The target is a bacterial HMA domain-containing protein, with this sequence: MLKSIGLEVVGGQRLTCEGCEQRVERLLKTLQGIRQVRAQARNQLIEVLYDAALVEAKAITERLGEIGYHTRVGSST

The starting antibody Fv, numbered sequentially along its heavy (H:) and light (L:) chains, is: VH: EVQLQQSGAELVRPGASVKLSCTASGFTFRSGTMHWVKQRPEQGLEWIGRIDLYDGKTRYAPKFQDKATITADTSSNTAYLQLSSLTSEDTAVYYCTRSYPFGAWRLDYWGQGTTLTVSS VL: DIQMTQTTSSLSASLGDRVTISCRASQDIIGLVNWYQQKPDGTVKLLIYYADNLHSGVPSRFSGSGSGTDYSLTISNLEQEDIATYFCQQILDDPYTFGGGTKVEIK

Structure prediction before any mutation:
Amino acid sequence: MLKSIGLEVVGGQRLTCEGCEQRVERLLKTLQGIRQVRAQARNQLIEVLYDAALVEAKAITERLGEIGYHTRVGSST
Amino acid sequence: EVQLQQSGAELVRPGASVKLSCTASGFTFRSGTMHWVKQRPEQGLEWIGRIDLYDGKTRYAPKFQDKATITADTSSNTAYLQLSSLTSEDTAVYYCTRSYPFGAWRLDYWGQGTTLTVSS
Amino acid sequence: DIQMTQTTSSLSASLGDRVTISCRASQDIIGLVNWYQQKPDGTVKLLIYYADNLHSGVPSRFSGSGSGTDYSLTISNLEQEDIATYFCQQILDDPYTFGGGTKVEIK
Repeated sequence: MLKSIGLEVVGGQRLTCEGCEQRVERLLKTLQGIRQVRAQARNQLIEVLYDAALVEAKAITERLGEIGYHTRVGSST
Repeated sequence: EVQLQQSGAELVRPGASVKLSCTASGFTFRSGTMHWVKQRPEQGLEWIGRIDLYDGKTRYAPKFQDKATITADTSSNTAYLQLSSLTSEDTAVYYCTRSYPFGAWRLDYWGQGTTLTVSS
Repeated sequence: DIQMTQTTSSLSASLGDRVTISCRASQDIIGLVNWYQQKPDGTVKLLIYYADNLHSGVPSRFSGSGSGTDYSLTISNLEQEDIATYFCQQILDDPYTFGGGTKVEIK
């Protein structure tokens, strides 16, 4: 079952460039069950499509935390 | 409310160029992505390409790489599709449609379509 | 390019029928498919995204299913307003190609 999660980057460490975006995208794709990732420095948003049978949303946020990105579940409004 | 208002029908000659417009309202324009889709009368929908409305980066389907140019003007909340070297194969209805956070991989609002007729 | 095939170009059904529209991808698309409705006046709306997620405001009689290469849109109780053409779209890889469409008519 595919689910999506939208994350806002918060805290001191921010996405600053395309290199940071690509690094986040590559990092998350190492988790089994990740289907699509889009990270955008311009709005500090990370969107992830994942297979909920293979990966939990908490694993996604924890992996981001391992490289210093604090996130919260975001609103697109 | 989100609205995508497209320009009116066009009748043009083969070999000419045309520029179709799509004016957006009801959302933060620069946060979105605008897509263009072609529908010929006897065929289904064809994805032409997209433009990131913040930085202007584009992506095209290979079939349209040398036919279409997608641009946007953030001051008027308008995206454009320019089609060059028109032939009868370009006669179609053209839609603009958006994707928006947190829905990067779905087209949630569509314009009403613009009919282009290429005729001598 | 990933090709999306809707073998049935049109179908006729009675009001109240259960209608199933099929879509096949040329490769495994791992559930990365959307469904759109185009009314006779040309109006296009998103119905289902990511295989089986119902878009906001879409009636619950619409549902999506499938896996691998084979996907379906189901209308559990056909209503007059469901007369339209239905398109699948893959979102695995650019270009995000559409199926050829399935027109649903009332017989």

All structures and outcomes here come from computation rather than measurement.

Is the H:Y54V/L:D52S variant predicted to be affinity-enhancing, affinity-reducing or neutral toward the target?

Affinity-enhancing, by prediction, and it becomes the current lead. In CDR-H2, H:Tyr54 rests against target Arg42, while the smaller valine meets both Arg42 and Gln40. Nearby, H:Asp52 trades its salt bridge with target Arg42 for a hydrogen bond to Gln40, and H:Asp55 settles against Arg42. In CDR-L2, the new L:Ser52 only grazes target Met1, where aspartate had no steady contact. A closer CDR-H2 fit may explain the gain, but neither change is tested alone.

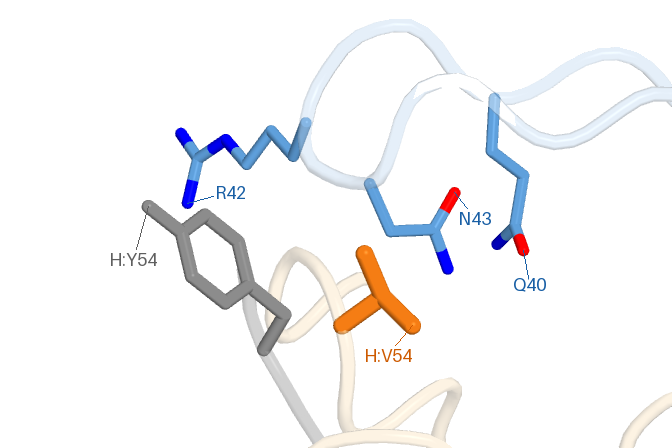
H:Y54V beside target Gln40, Arg42 and Asn43, with the old side chain gray, the new one orange and target residues blue. Only one of the repeated predictions is pictured each time, with dashes for its possible hydrogen bonds; the discussion ignores those that don't recur across predictions.

Would leaving H:P101I/L:I30R out of the panel mean missing a better binder?

No; predicted binding declines sharply. In the current lead, H:Pro101 of CDR-H3 lies against target Leu45, and L:Ile30 of CDR-L1 against target Arg35. The variant cannot be placed reliably on the target, so its contacts are unknown. Losing proline may loosen the loop, and arginine brings positive charge toward a positive patch.

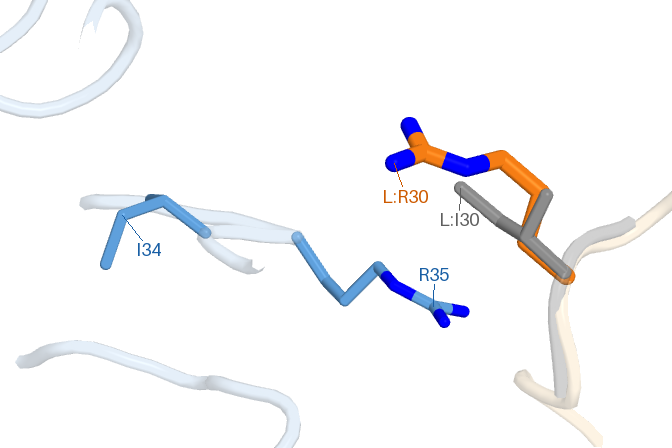
L:I30R near target Ile34 and Arg35.

How about H:Y100W/L:Y50W for the binder: worth it?

Probably not; binding is predicted to fall steeply. L:Tyr50 in CDR-L2 covers target Leu2 and Leu49, while H:Tyr100 in CDR-H3 just brushes target Thr77. No dependable bound structure emerges with the tryptophans. Their larger rings may not fit at one or both sites.

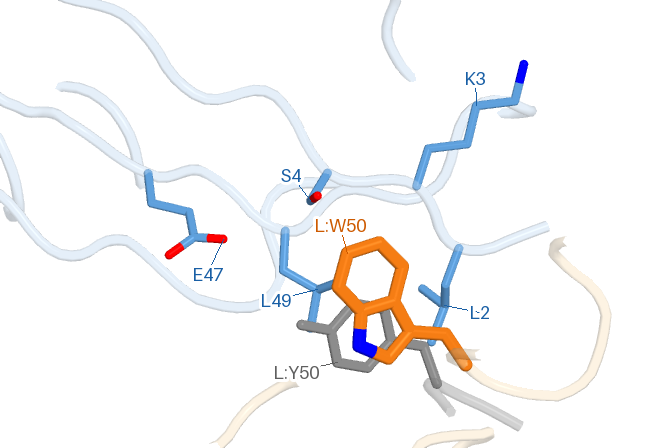
L:Y50W with target Leu2, Ser4 and Leu49 among its neighbours.

Does H:Y100F/H:P101A bring about stronger predicted binding than that of the current lead?

No, modelled binding weakens greatly. Phenylalanine removes the hydroxyl of H:Tyr100 near target Thr77, and alanine removes the proline ring that meets target Leu45. The resulting complex is too uncertain to interpret, though the loss suggests that this stretch of CDR-H3 is sensitive even to small changes.

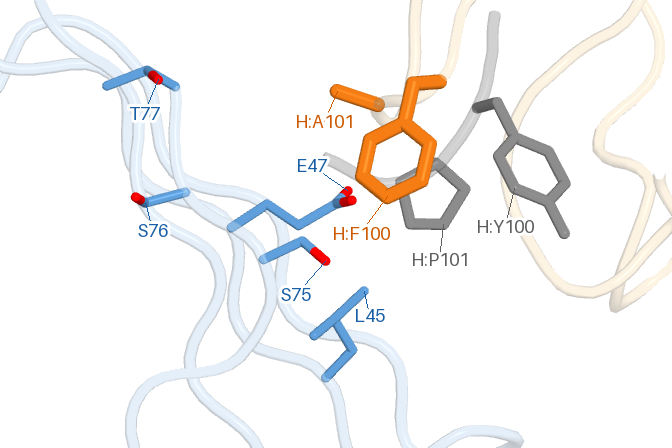
H:Y100F/H:P101A near target Leu45, Glu47 and Thr77.

Consider H:T33Y/H:F102L. Does it raise, lower or preserve predicted binding?

It lowers predicted binding substantially. H:Phe102 in CDR-H3 spans target Gly6, Leu45, Glu47 and Gly74 through Ser76. Leucine reaches a smaller patch of target Ile5, Glu47 and Ser75, albeit with a backbone hydrogen bond to Glu47, and H:Pro101 leaves target Leu45. In CDR-H1, tyrosine replaces the hydrogen bond from H:Thr33 to target Arg38 with simple packing. Either loss could account for the decline.

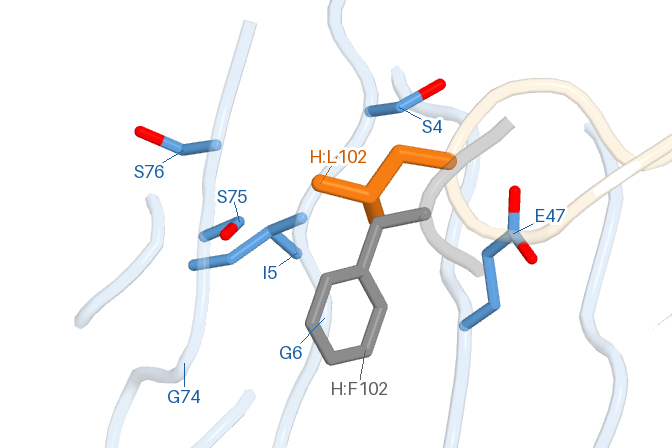
H:F102L amid target Ile5, Gly6, Glu47 and Ser75.

How would you classify L:I30R alone: predicted to enhance affinity, reduce it or leave it unchanged?

It is predicted to reduce affinity by a wide margin. Like isoleucine, arginine lies along target Arg35, and it adds a backbone hydrogen bond there, but it also puts two positive charges close together. Farther off, H:Phe102 exchanges its packing against target Glu47 for a backbone hydrogen bond. Repulsion may contribute in this setting, as may the shift in CDR-H3.

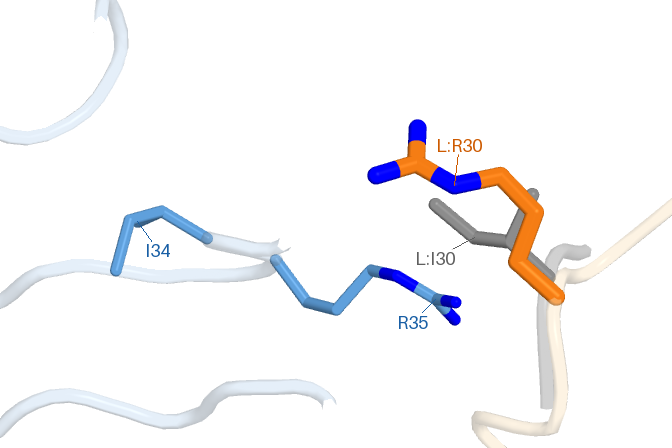
L:I30R alongside target Ile34 and Arg35.

If H:D52R/L:I30Y were left off the panel, would a better binder be missed?

No, it is expected to bind far less well. H:Asp52 forms a salt bridge with target Arg38 and a hydrogen bond to Gln40, so arginine there would plausibly turn attraction into repulsion. Tyrosine also adds bulk beside target Arg35. Without a trustworthy model of this complex, neither effect can be confirmed.

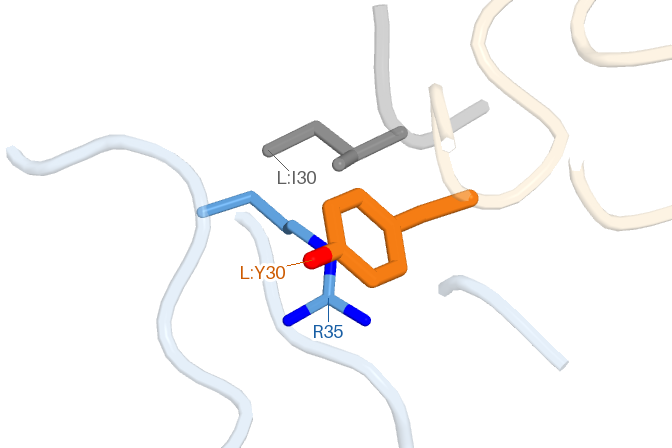
L:I30Y next to target Arg35.

Is H:D55F/H:G103L worth making?

Probably not; a large fall in binding is predicted. H:Asp55 leans on target Arg42, and H:Gly103 in CDR-H3 hydrogen-bonds through its backbone to target Glu47. The variant's placement is unresolved, but glycine may allow a close approach or a tight turn that leucine cannot. The phenylalanine could also contribute.

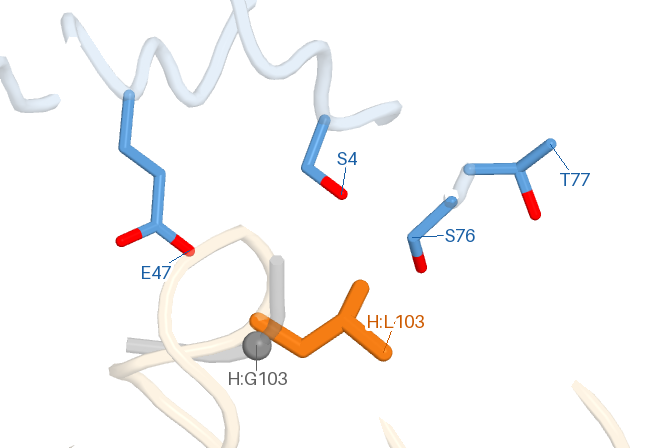
H:G103L near target Ser4, Glu47, Ser76 and Thr77.

Does H:D52Q/L:N53Q give stronger modelled binding than the current lead?

No, computed binding is much weaker. In CDR-L2, glutamine preserves the hydrogen bond that L:Asn53 makes to the backbone of target Leu2. Neutral H:Gln52, however, scarcely reaches target Arg38 and Gln40, giving up both salt bridge and hydrogen bond, and H:Val54 also loses Gln40. A new salt bridge between H:Lys57 and target Glu21 comes with like-charge pairings nearby. The missing aspartate is the likelier cause, though it is not isolated.

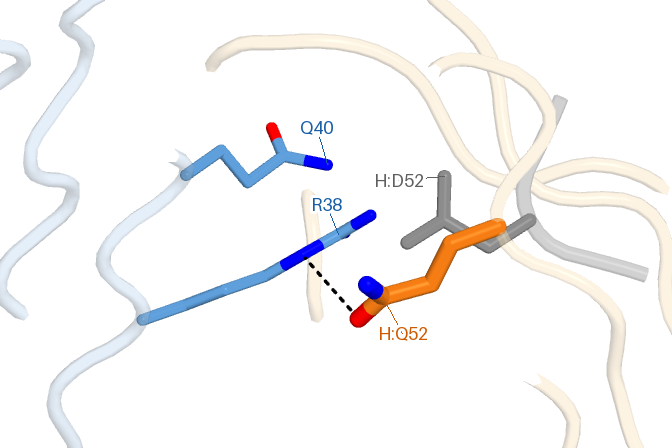
H:D52Q facing target Arg38 and Gln40.

Consider L:I30R/L:Y96W. Is binding expected to rise, fall or hold?

It is expected to rise, and this variant becomes the current lead. L:Arg30 again lies against target Arg35, with the same backbone hydrogen bond and the same closeness of like charges. Neither L:Tyr96 nor L:Trp96, in CDR-L3, holds a steady target contact. Since L:I30R alone fares so poorly, L:Y96W makes the difference in this pairing, yet the contacts do not explain how. Tryptophan may support the loops from within the antibody.

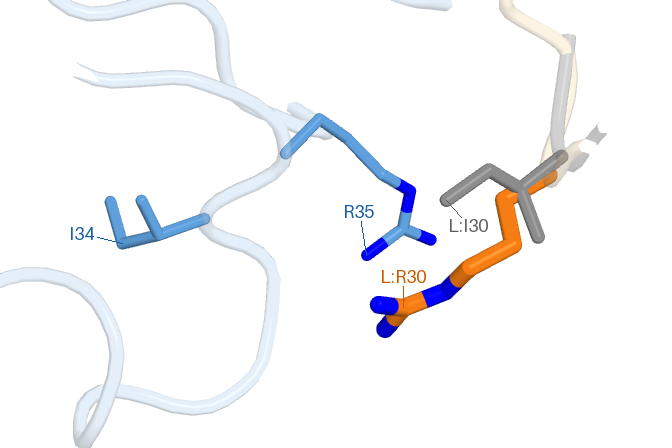
L:I30R shown with target Ile34 and Arg35.

Classify H:W105A/L:I91S by its predicted effect on affinity: enhancing, reducing or neutral?

Strongly reducing, in the prediction. H:Trp105 of CDR-H3 stretches across the target's strands, touching Gln36, Val37, Arg38, Glu47 and Leu49. L:Ile91 of CDR-L3 bonds to target Gln36 through its backbone, which serine could in principle still do. The variant finds no convincing binding position, and the loss of the broad indole ring is the more plausible reason.

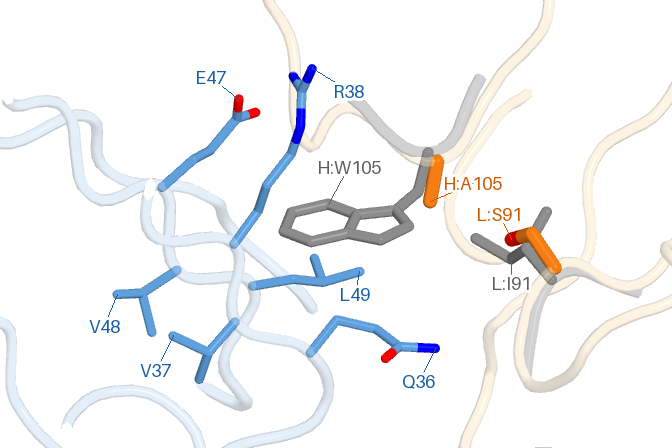
H:W105A/L:I91S laid onto the earlier design's pose, near target Gln36, Arg38, Glu47 and Leu49.

Would a panel without H:Y100S/H:P101G be missing a better binder?

No; modelled binding drops heavily. In the current lead, H:Tyr100 now rests on target Thr77, while H:Pro101 only skims the surface. Serine and glycine make just glancing contacts, and both H:Gly103 and H:Ala104 lose their backbone hydrogen bonds to target Glu47. New contacts, including L:Tyr50 with target Ser4, do not compensate. A more flexible CDR-H3 probably holds its backbone in place less well.

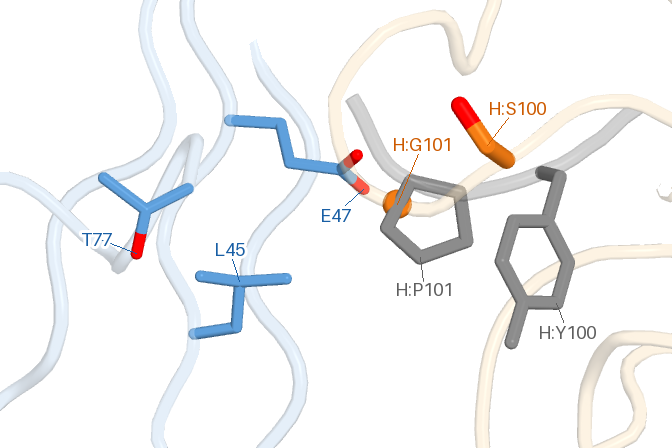
H:Y100S/H:P101G beside target Leu45, Glu47 and Thr77.

What about H:V54S/L:G31M: is it worth adopting?

Probably not; binding is predicted to fall. H:Val54 sits against target Gln40, whereas serine turns to target Arg42, with a backbone hydrogen bond. In CDR-L1, L:Met31 makes fuller contact with target Leu2 than glycine does. However, hydrogen bonds from H:Asp52, L:Arg30 and L:Asn53 to target Gln40, Arg35 and Leu2, respectively, disappear. These losses seem to outweigh the local gains.

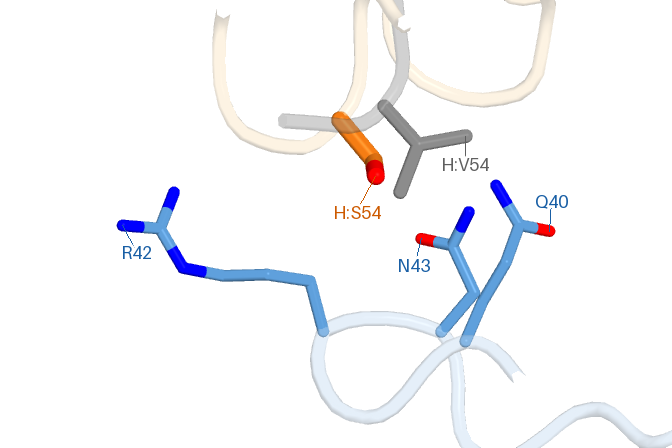
H:V54S near target Gln40, Arg42 and Asn43.

Does H:Y100I/H:F102H strengthen predicted binding relative to the current lead?

No, predicted binding becomes far weaker. H:Ile100 gives up target Thr77 and hardly reaches Ser76. H:His102 makes hydrogen bonds with target Ser4 and Ser76 but abandons the phenylalanine's contacts with Gly6, Leu45 and Glu47, among others. H:Ala104 also loses its bond to target Glu47. Together with the leucine variant, this suggests that the site prefers a large nonpolar ring, although both variants carry a second change.

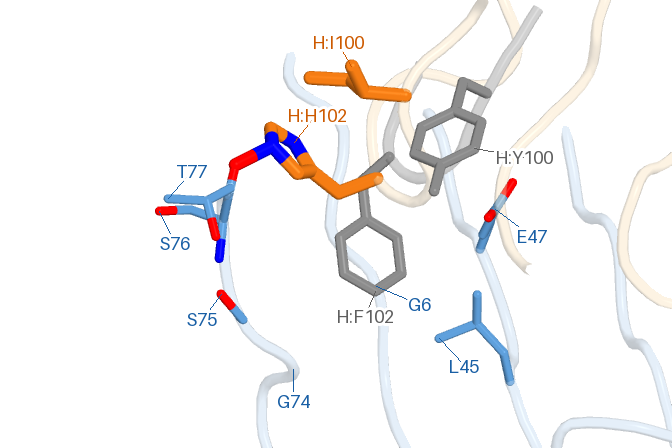
H:Y100I/H:F102H among target Gly6, Leu45, Glu47, Ser76 and Thr77.

Consider H:S31N. Does it raise, lower or preserve computed binding?

It raises computed binding, and the variant becomes the current lead. H:Ser31 in CDR-H1 has no lasting target contact, while the longer asparagine just reaches target Thr77. The gain belongs to this single change, but so light a touch does not fully explain it.

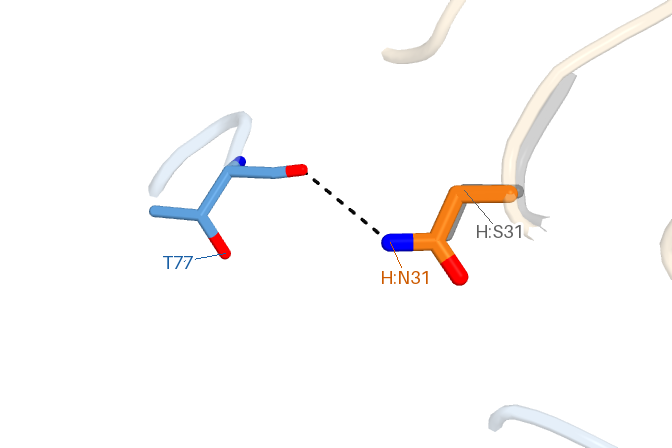
H:S31N near target Thr77.

The best design overall carries H:S31N/H:Y54V/L:I30R/L:D52S/L:Y96W. It has a confidently modelled interface and is predicted to bind far better than the start. Its sequence is: VH: EVQLQQSGAELVRPGASVKLSCTASGFTFRNGTMHWVKQRPEQGLEWIGRIDLVDGKTRYAPKFQDKATITADTSSNTAYLQLSSLTSEDTAVYYCTRSYPFGAWRLDYWGQGTTLTVSS VL: DIQMTQTTSSLSASLGDRVTISCRASQDIRGLVNWYQQKPDGTVKLLIYYASNLHSGVPSRFSGSGSGTDYSLTISNLEQEDIATYFCQQILDDPWTFGGGTKVEIK

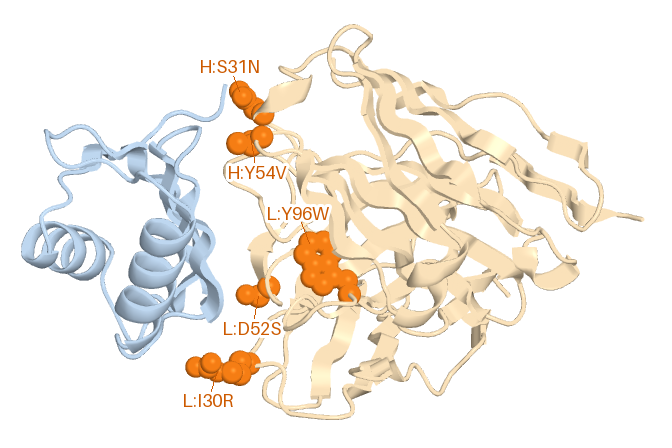
The final complex, with the target pale blue, the binder pale orange and side chains that differ from the start as orange spheres.

Against this target, the predictions favor an intact CDR-H3. H:Phe102 and H:Trp105 spread aromatic rings over the target's strands, H:Tyr100 and H:Pro101 meet target Thr77 and Leu45, and the small H:Gly103 and H:Ala104 offer their backbones to target Glu47. Every variant that alters this loop fares far worse, though each carries two changes.

In CDR-H2, they favor acidic H:Asp52 opposite target Arg38, basic H:Lys57 opposite target Glu18, and compact, nonpolar H:Val54 against target Gln40. On the light chain, L:Tyr50 covers target Leu2 and Leu49 with help from nonpolar L:Leu32 at Leu49, the L:Asn53 amide bonds to the backbone of Leu2, and the backbones of L:Ile91 and L:Leu92 hold target Gln36. L:Arg30 is favored only in the company of L:Trp96, so the two are best kept together.

The predictions argue against shrinking the central aromatics, loosening or crowding CDR-H3, removing the negative charge facing target Arg38, and gaining new contacts at the cost of established hydrogen bonds. The changes they favor lie around that core and leave it in place.